The binder covered a loop-rich face of a low molecular weight phosphotyrosine protein phosphatase from Dikarya. This surface combined an exposed tryptophan, a leucine and a pair of tyrosines with scattered charged residues and the edge of a helix. The starting design was a 64-residue minibinder with three helices.

Target sequence: MSLKISVLFVCLGNICRSPMAEAVFRDEVQKAGVSDHFDIIDSCGTGAWHVGNLPDPRTVDVLTANGIYTEHLARKLKLTDFKKFDYVFAMDRSNLQNIKRVCPSDAKTQVALFGDYGSTGVSKIVEDPYYGGDDGFQLCYEQLVDFSRNFIQKVVR

Starting binder: QSDEELEARMGQIILRILEKRYGKKEGERIFHRFIHRQSDKYGANPMPSEAQLFKDLEELIAEQ

Predicted starting complex, target first:
């Protein structure tokens, strides 16, 4: 019996970047035909400001343009997430720092930037696209596809 | 009610305060800035007391 991998994506508000990461990753797992290797795929925020909200319309627009749908409702990172997930992936270094500050010292969870799996020449940081116009959301999408594919190749062997 | 539900309600209240003061577009912009400052101060820890939260908000407003 093989162990299944659970993955959690984390940004500040859980409406722009991390719901996009969750949706993209789930889609890439399905396209690669490796769904049997994964258990829980989810996302959350370091803050609770948008809890209960659907993703930002611009995130939804980018996902829909690529045939991807999400009904994710924003939620805050919980201590129990460090028991449920094998990987907790930050979108940027502020997210990473904030996750590490609350991560229990005895957790076995791997906490890292998702971009640590990025191809050469792809920026490791998924920048907050809120102020950068629609191009920023498209850039986030492209980064998250790259990171997702590389991560899947590395852990599914 | 959970702490998460309380935090969400406080977010809605703060957004409405900012929208009333600055209009919808500018209120949302300032709200986004506010939540980043809260993240820098408190990380993923529980929301500060309501008194501290509104003190933090007044500090941001004073900078505008």
């Amino acid at each position: 019996m093989s162990l299944k991998i659970s993955v959690l994506f984390v940004c500040l508000g859980n409406i722009c970047r991390s719901p996009m990461a969750e949706a993209v990753f789930r889609d890439e797992v399905q396209k690669a035909g490796v769904s049997d290797h994964f258990d829980i795929i989810d996302s959350c925020g370091t803050g609770a400001w948008h809890v209960g909200n659907l993703p930002d319309p611009r995130t939804v627009d980018v996902l829909t343009a690529n045939g991807i749908y999400t009904e994710h409702l924003a939620r805050k990172l919980k201590l129990t997430d460090f028991k449920k997930f094998d990987y907790v992936f930050a979108m940027d270094r502020s997210n990473l720092q904030n996750i590490k500050r609350v991560c229990p010292s005895d957790a076995k969870t791997q906490v890292a930037l998702f971009g640590d799996y990025g191809s050469t020449g792809v920026s490791k940081i998924v920048e907050d696209p809120y102020y950068g116009g629609d191009d920023g959301f498209q850039l986030c999408y492209e980064q998250l596809v790259d990171f997702s594919r590389n991560f899947i190749q590395k852990v599914v062997r | 009610q959970s702490d998460e539900e309380l935090e969400a309600r406080m977010g809605q209240i703060i957004l409405r305060i900012l929208e009333k003061r600055y209009g919808k577009k500018e209120g949302e912009r300032i709200f986004h800035r506010f939540i980043h400052r809260q993240s820098d101060k408190y990380g993923a820890n529980p929301m500060p007391s309501e008194a501290q939260l509104f003190k933090d908000l007044e500090e941001l407003i004073a900078e505008q």

All structures and outcomes were computed, with each effect inferred by comparing predicted interfaces, and nothing was measured. Each variant was built on the best design so far, called the parent sequence. Replacements always refer to the binder.

## Variant 1: F34→Q

Binding to the target was modelled for F34→Q, and the result was a loss relative to the parent sequence. F34, in helix 2, had packed against target W49, whereas the glutamine variant could not be placed reliably on the target. A polar amide was probably a poor substitute for an aromatic ring beside the tryptophan.

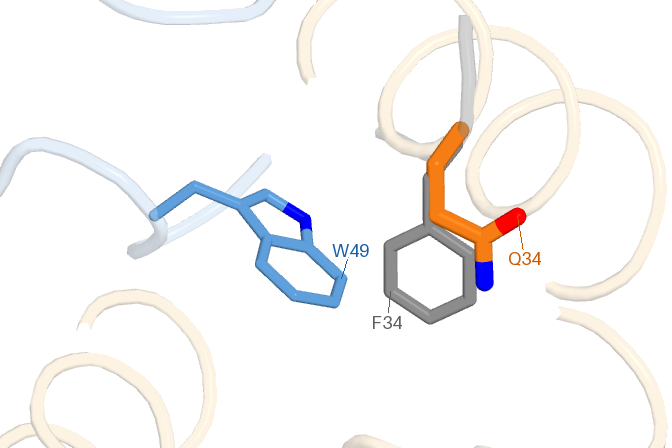
F34→Q beside target W49, with the old side chain in gray, the new one in orange and target residues in blue. Each close-up shows one of several predicted models, with close polar atoms joined by dashes; the description keeps to bonds found in a majority of the models.

## Variant 2: Y42→F

For Y42→F, the entry read: predicted binding on par with the parent sequence. Neither ring made a lasting target contact from this helix 2 position, so the tyrosine hydroxyl appeared dispensable. Y42 stayed.

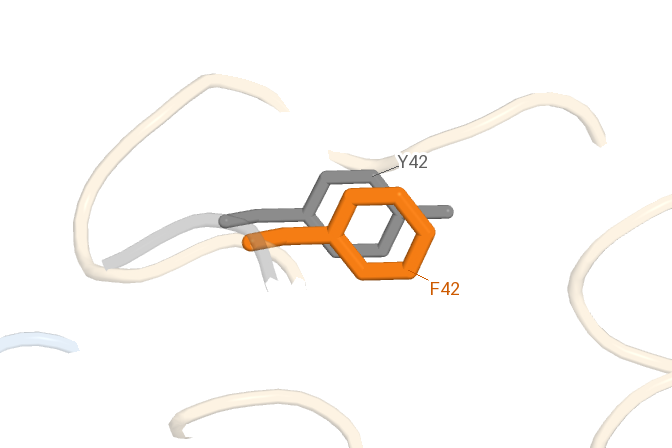
Y42→F, with no target residue near enough to be drawn.

## Variant 3: E7→Q

The E7→Q variant was predicted to bind more avidly than the parent sequence. In helix 1, E7 had rested on target A48 and formed a salt bridge with target K76. Q7 gave up the salt bridge, hydrogen-bonded to the A48 backbone and packed on both A48 and W49. Binder E4 also came against A48.

Unlike a charged carboxylate, an amide can donate a hydrogen bond, and this fit to the loop may have been worth more than an exposed ion pair. Q7 was carried forward.

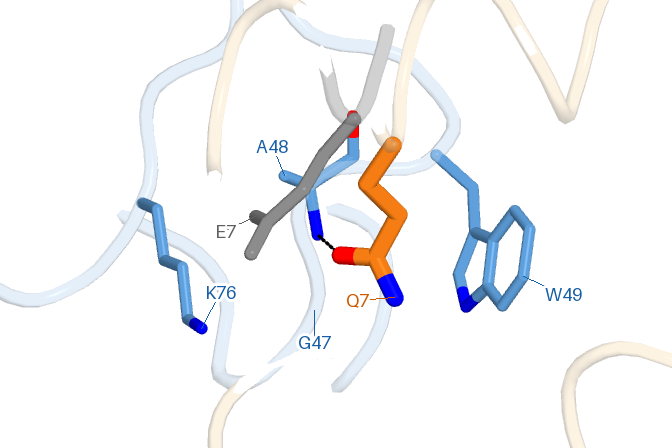
E7→Q with target G47, A48, W49 and K76.

## Variant 4: A44→G

With A44→G in place, the binder matched the parent sequence in predicted binding. A44, in the loop after helix 2, had packed on target T46 and V102, with a backbone hydrogen bond to K76. Glycine only grazed K76, N98, R101 and V102, which suggested that the alanine contacts had contributed little. A44 stayed.

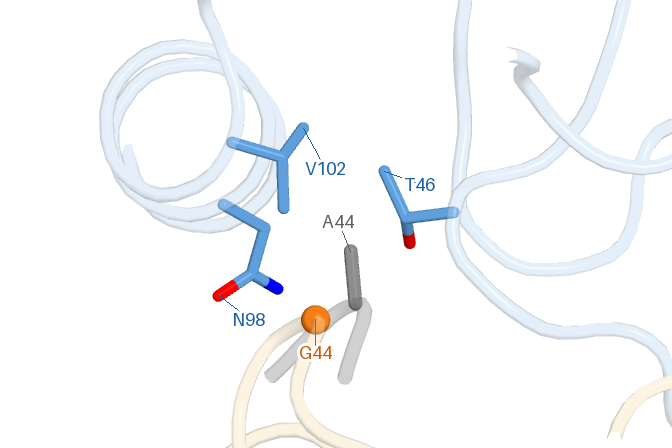
A44→G with target T46, N98 and V102.

## Variant 5: E28→H

For E28→H, the computed result was parity with the parent sequence. Both residues merely brushed target Y130 from helix 2, so the side chain seemed to matter little here. The replacement was not kept.

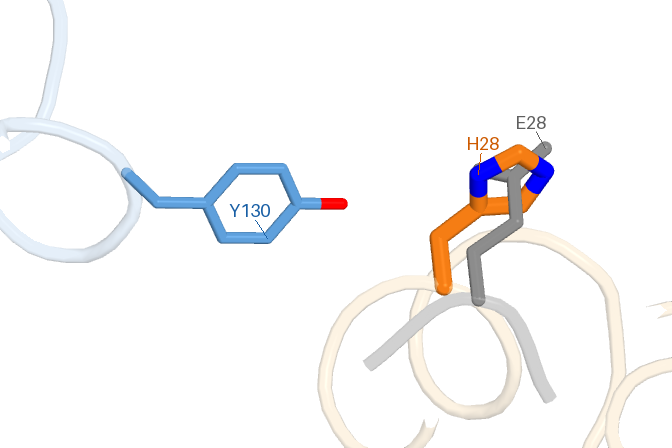
E28→H with target Y130.

## Variant 6: A44→T

A44→T was logged as likely to bind on par with the parent sequence. Threonine kept the packing on target T46 and the backbone hydrogen bond to K76, but leaned on N98 instead of V102. Elsewhere, binder E28 gained a backbone hydrogen bond to target Y130. These shifts brought no evident net benefit, and A44 stayed.

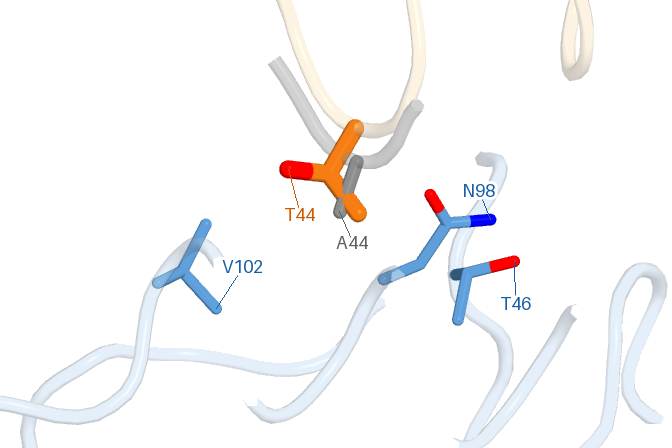
A44→T with target T46, N98 and V102.

## Variant 7: Q7→Y, F31→E, R33→I, G43→Q

The variant combining Q7→Y, F31→E, R33→I and G43→Q was expected to bind far less avidly than the parent sequence. No dependable binding arrangement emerged. In the parent, Q7 had bonded to the target A48 backbone, F31 had packed on W49, R33 had made a backbone hydrogen bond to Y131, and loop residue G43 had hardly reached the target. Losing the amide and putting a charge beside the tryptophan were plausible causes, but neither was isolated.

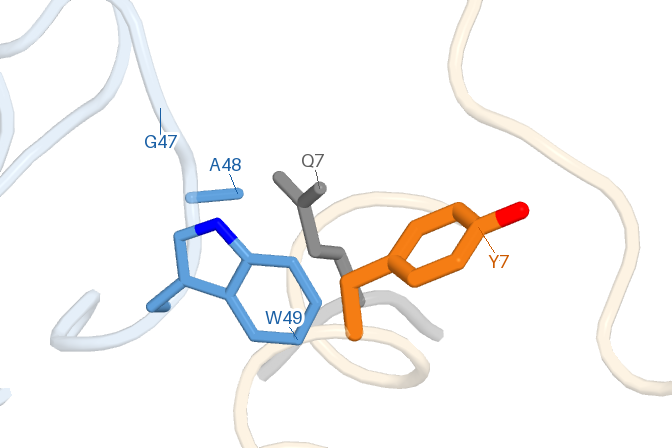
Q7→Y with target G47, A48 and W49.

## Variant 8: Q7→R, A8→R, E28→R, G43→H

With Q7→R, A8→R, E28→R and G43→H in place, the binder fell far below the parent sequence in predicted binding. Its position on the target became uncertain. Of the original residues, only Q7 had been firmly engaged, while A8 had skimmed target A48 and W49. Adjacent arginines in helix 1 may have crowded that loop or been repelled by target K76, though the blame could not be apportioned.

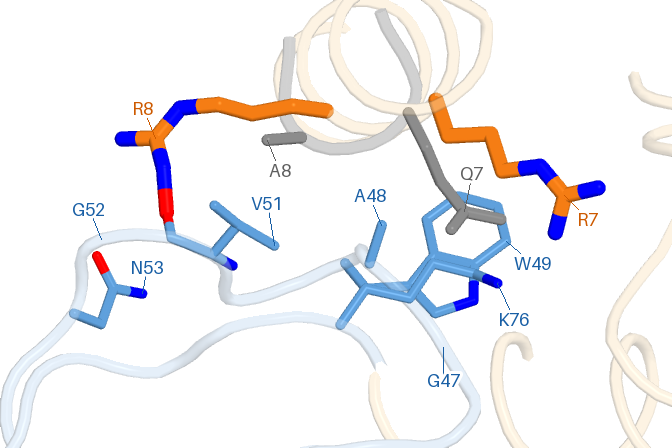
Q7→R and A8→R with target G47, A48, W49, V51, G52, N53 and K76.

## Variant 9: E4→Q, F34→I, H36→I, G43→S

Modelling E4→Q, F34→I, H36→I and G43→S together gave a large loss relative to the parent sequence, with no convincing bound structure. E4 had packed on target A48 and K76, and F34 on W49. H36, in helix 2, had lain against L12 and hydrogen-bonded to D128, a bond that an isoleucine side chain cannot make. Any of these losses could have contributed.

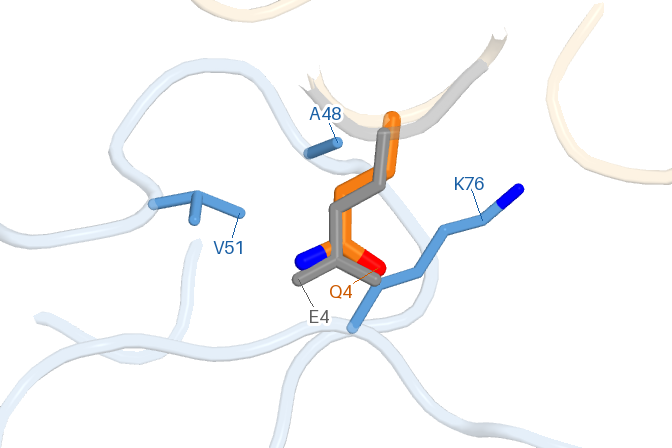
E4→Q with target A48, V51 and K76.

## Variant 10: E4→R

The entry for E4→R read: binder likely looser than the parent sequence. Near the start of helix 1, arginine still touched target K76 but lost the packing that E4 had made on A48. With target K76 and K78 nearby, a positive charge was probably less welcome than a negative one.

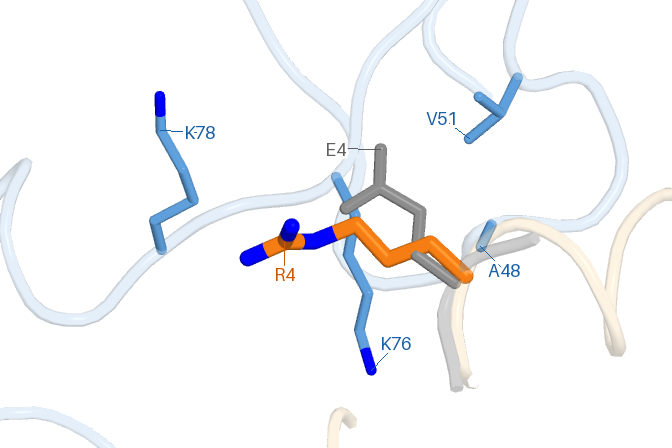
E4→R with target A48, V51, K76 and K78.

## Variant 11: Q7→K

The Q7→K variant was predicted to bind far less avidly than the parent sequence. Glutamine had fitted against target A48 and W49, but with lysine the complex could not be modelled with confidence. Lysine can also donate hydrogen bonds, so the trouble more likely lay in its shape or its positive charge near target K76.

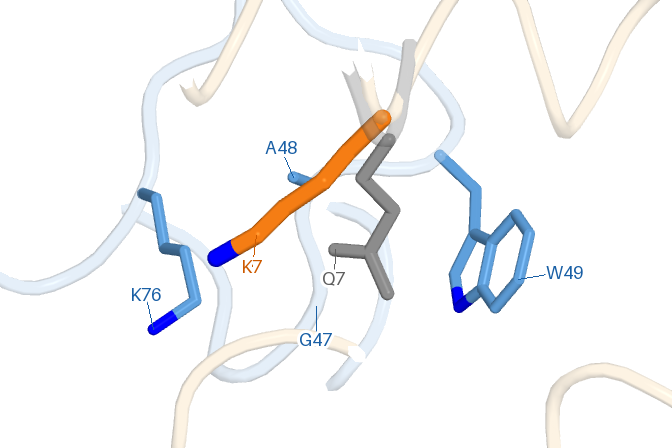
Q7→K with target G47, A48, W49 and K76.

## Variant 12: Q7→F, F31→G, A44→M, N45→Q

Carrying Q7→F, F31→G, A44→M and N45→Q, the binder underperformed the parent sequence in predicted binding. F7 still packed on target A48 and W49 but lacked the hydrogen bond, and G31 lost the contact with W49. In the loop, M44 lay against T46, N98 and V102 without the backbone bond to K76, while Q45 lost the faint contacts of N45. Binder S39 also lost its hydrogen bond to target N98. These losses may have masked any benefit from methionine.

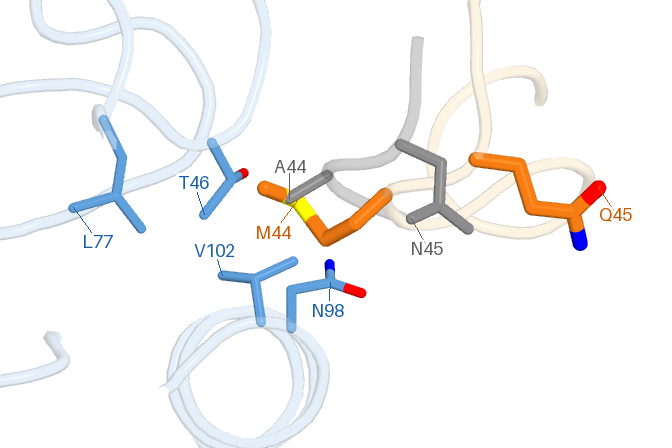
A44→M and N45→Q with target T46, L77, N98 and V102.

## Variant 13: A44→I

For A44→I, the computed result was a gain over the parent sequence. Isoleucine kept alanine's packing on target T46 and V102 and added N98, and its backbone hydrogen bond shifted from K76 to N98. Elsewhere, binder E28 gained a backbone bond to Y130 and F31 packed on H50, while S39 lost its bond to N98.

Since glycine and threonine had made little difference, a larger nonpolar side chain may have been needed to fill this patch. I44 was carried forward.

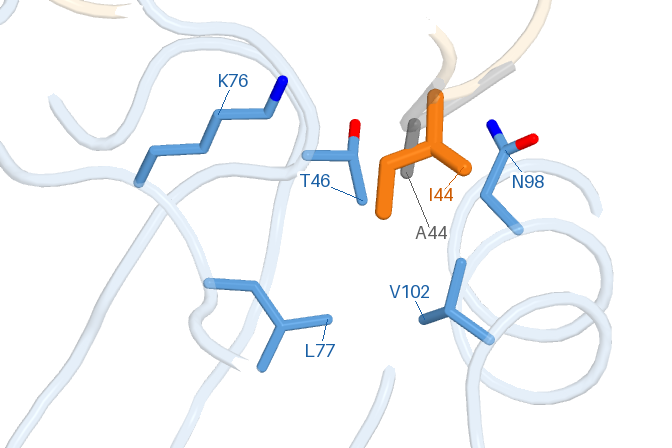
A44→I with target T46, K76, L77, N98 and V102.

## Variant 14: N45→E

N45→E was logged with predicted binding level with the parent sequence. N45 had no persistent contact in this parent, and glutamate only skirted target R101. The opposite charges apparently formed no useful pair, and N45 stayed.

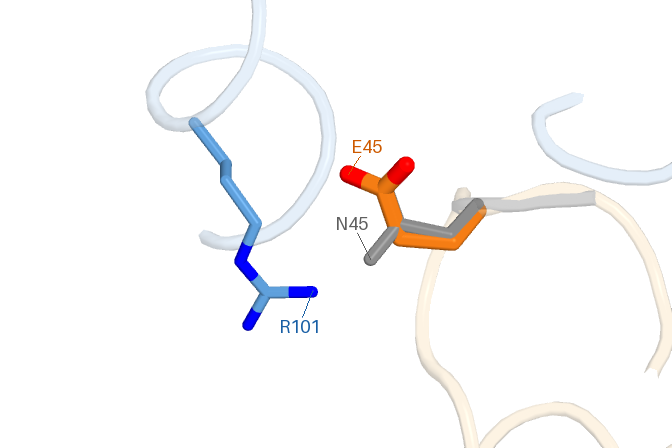
N45→E with target R101.

## Variant 15: A8→R, G11→E, R29→D, R33→N

The variant with A8→R, G11→E, R29→D and R33→N was expected to bind much less avidly than the parent sequence. It had no well-defined placement on the target. A8 and G11 had sat just off target W49, where long, charged side chains might have been obstructive. In helix 2, R29 had packed on Y130 and Y131, and both R29 and R33 had made backbone hydrogen bonds to Y131. Either region could have been responsible.

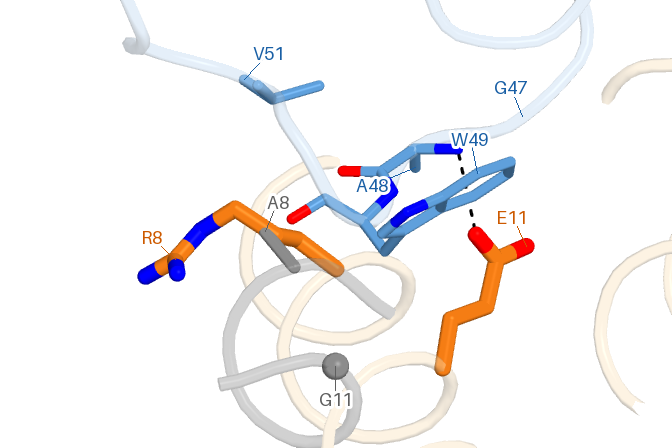
A8→R and G11→E with target G47, A48, W49 and V51.

## Variant 16: E4→D, S39→E, N45→E, M47→Y

With E4→D, S39→E, N45→E and M47→Y in place, the binder outperformed the parent sequence in predicted binding. D4 kept the negative charge and the packing on target A48 and K76, but lost V51. In helix 2, S39 had packed only on L12, whereas the longer E39 also lay against N98 and hydrogen-bonded to T46 and N98. E45 made no lasting contact, and loop residue Y47 packed on W49 as methionine had.

Elsewhere, binder I35 gained packing on target L12, and helix 3 residue L53 on W49. F34 lost its contact with W49, and I44 its backbone bond to N98. The new bonds from E39 offered a plausible explanation, but that replacement was never tried alone. All four were carried forward.

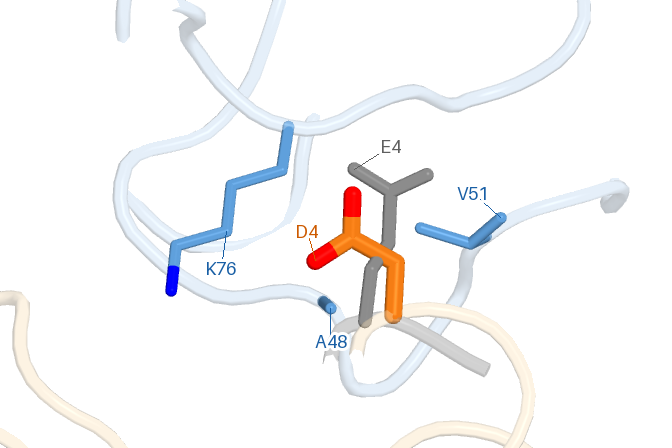
E4→D with target A48, V51 and K76.

## Variant 17: Q7→R, F31→A, I35→F, L53→E

Modelling Q7→R, F31→A, I35→F and L53→E gave a large loss relative to the parent sequence. R7 packed on target A48 and W49 without glutamine's hydrogen bond, and A31 no longer held W49 or H50. F35 kept W49 but exchanged L12 for H50, while E53 scarcely reached W49. Binder Y47 also left W49, and E28 lost its backbone bond to Y130.

Binder H32 gained packing on target D128, and K76 gained a salt bridge from E45 and a hydrogen bond from Y47. These apparently could not offset the thinner nonpolar cover around W49, although no single cause was isolated.

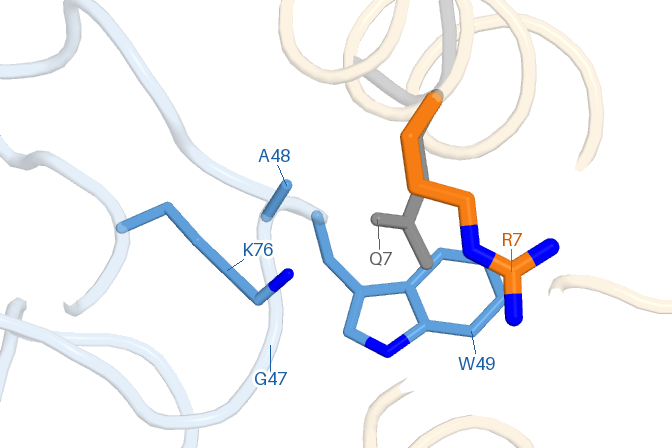
Q7→R with target G47, A48, W49 and K76.

## The resulting design

Variant 16 was the best overall, carrying E4→D, E7→Q, S39→E, A44→I, N45→E and M47→Y. It was predicted to bind far better than the starting design, with a confidently modelled interface.

Final binder: QSDDELQARMGQIILRILEKRYGKKEGERIFHRFIHRQEDKYGIEPYPSEAQLFKDLEELIAEQ

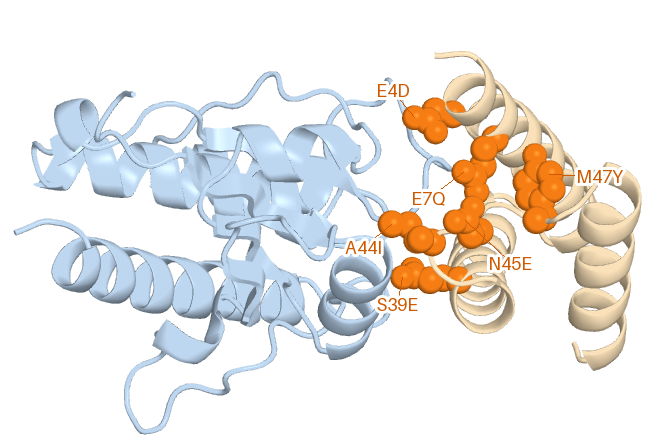
The whole final complex, with the target in pale blue, the binder in pale orange and the side chains that differ from the start as orange spheres.

## What the target wanted

The predictions favored largely nonpolar and aromatic cover around target W49, supplied by binder F31, I35, Y47 and L53 alongside Q7 and Q38. F34 was also worth keeping over glutamine, although its direct contact had lapsed by the end. Along helix 2, H32 and H36 hydrogen-bonded to target D128, I35 and H36 covered L12, and R29 and H32 packed on the tyrosine loop. These roles rested mainly on the modelled contacts.

The clearest predicted preferences were a neutral amide at binder position 7, bonded to the target A48 backbone, and a bulky nonpolar isoleucine at 44, against T46 and V102. An acidic residue suited position 4. Glutamate at 39, reaching target T46 and N98, was supported only in combination, while the single replacements at 28, 42 and 45 made little difference.

The predictions argued against positive charge at binder positions 4 and 7, near target K76, and against shrinking or adding polarity to the nonpolar side chains around W49. Long, charged residues at 8 and 11 were also suspect, though tried only alongside other changes.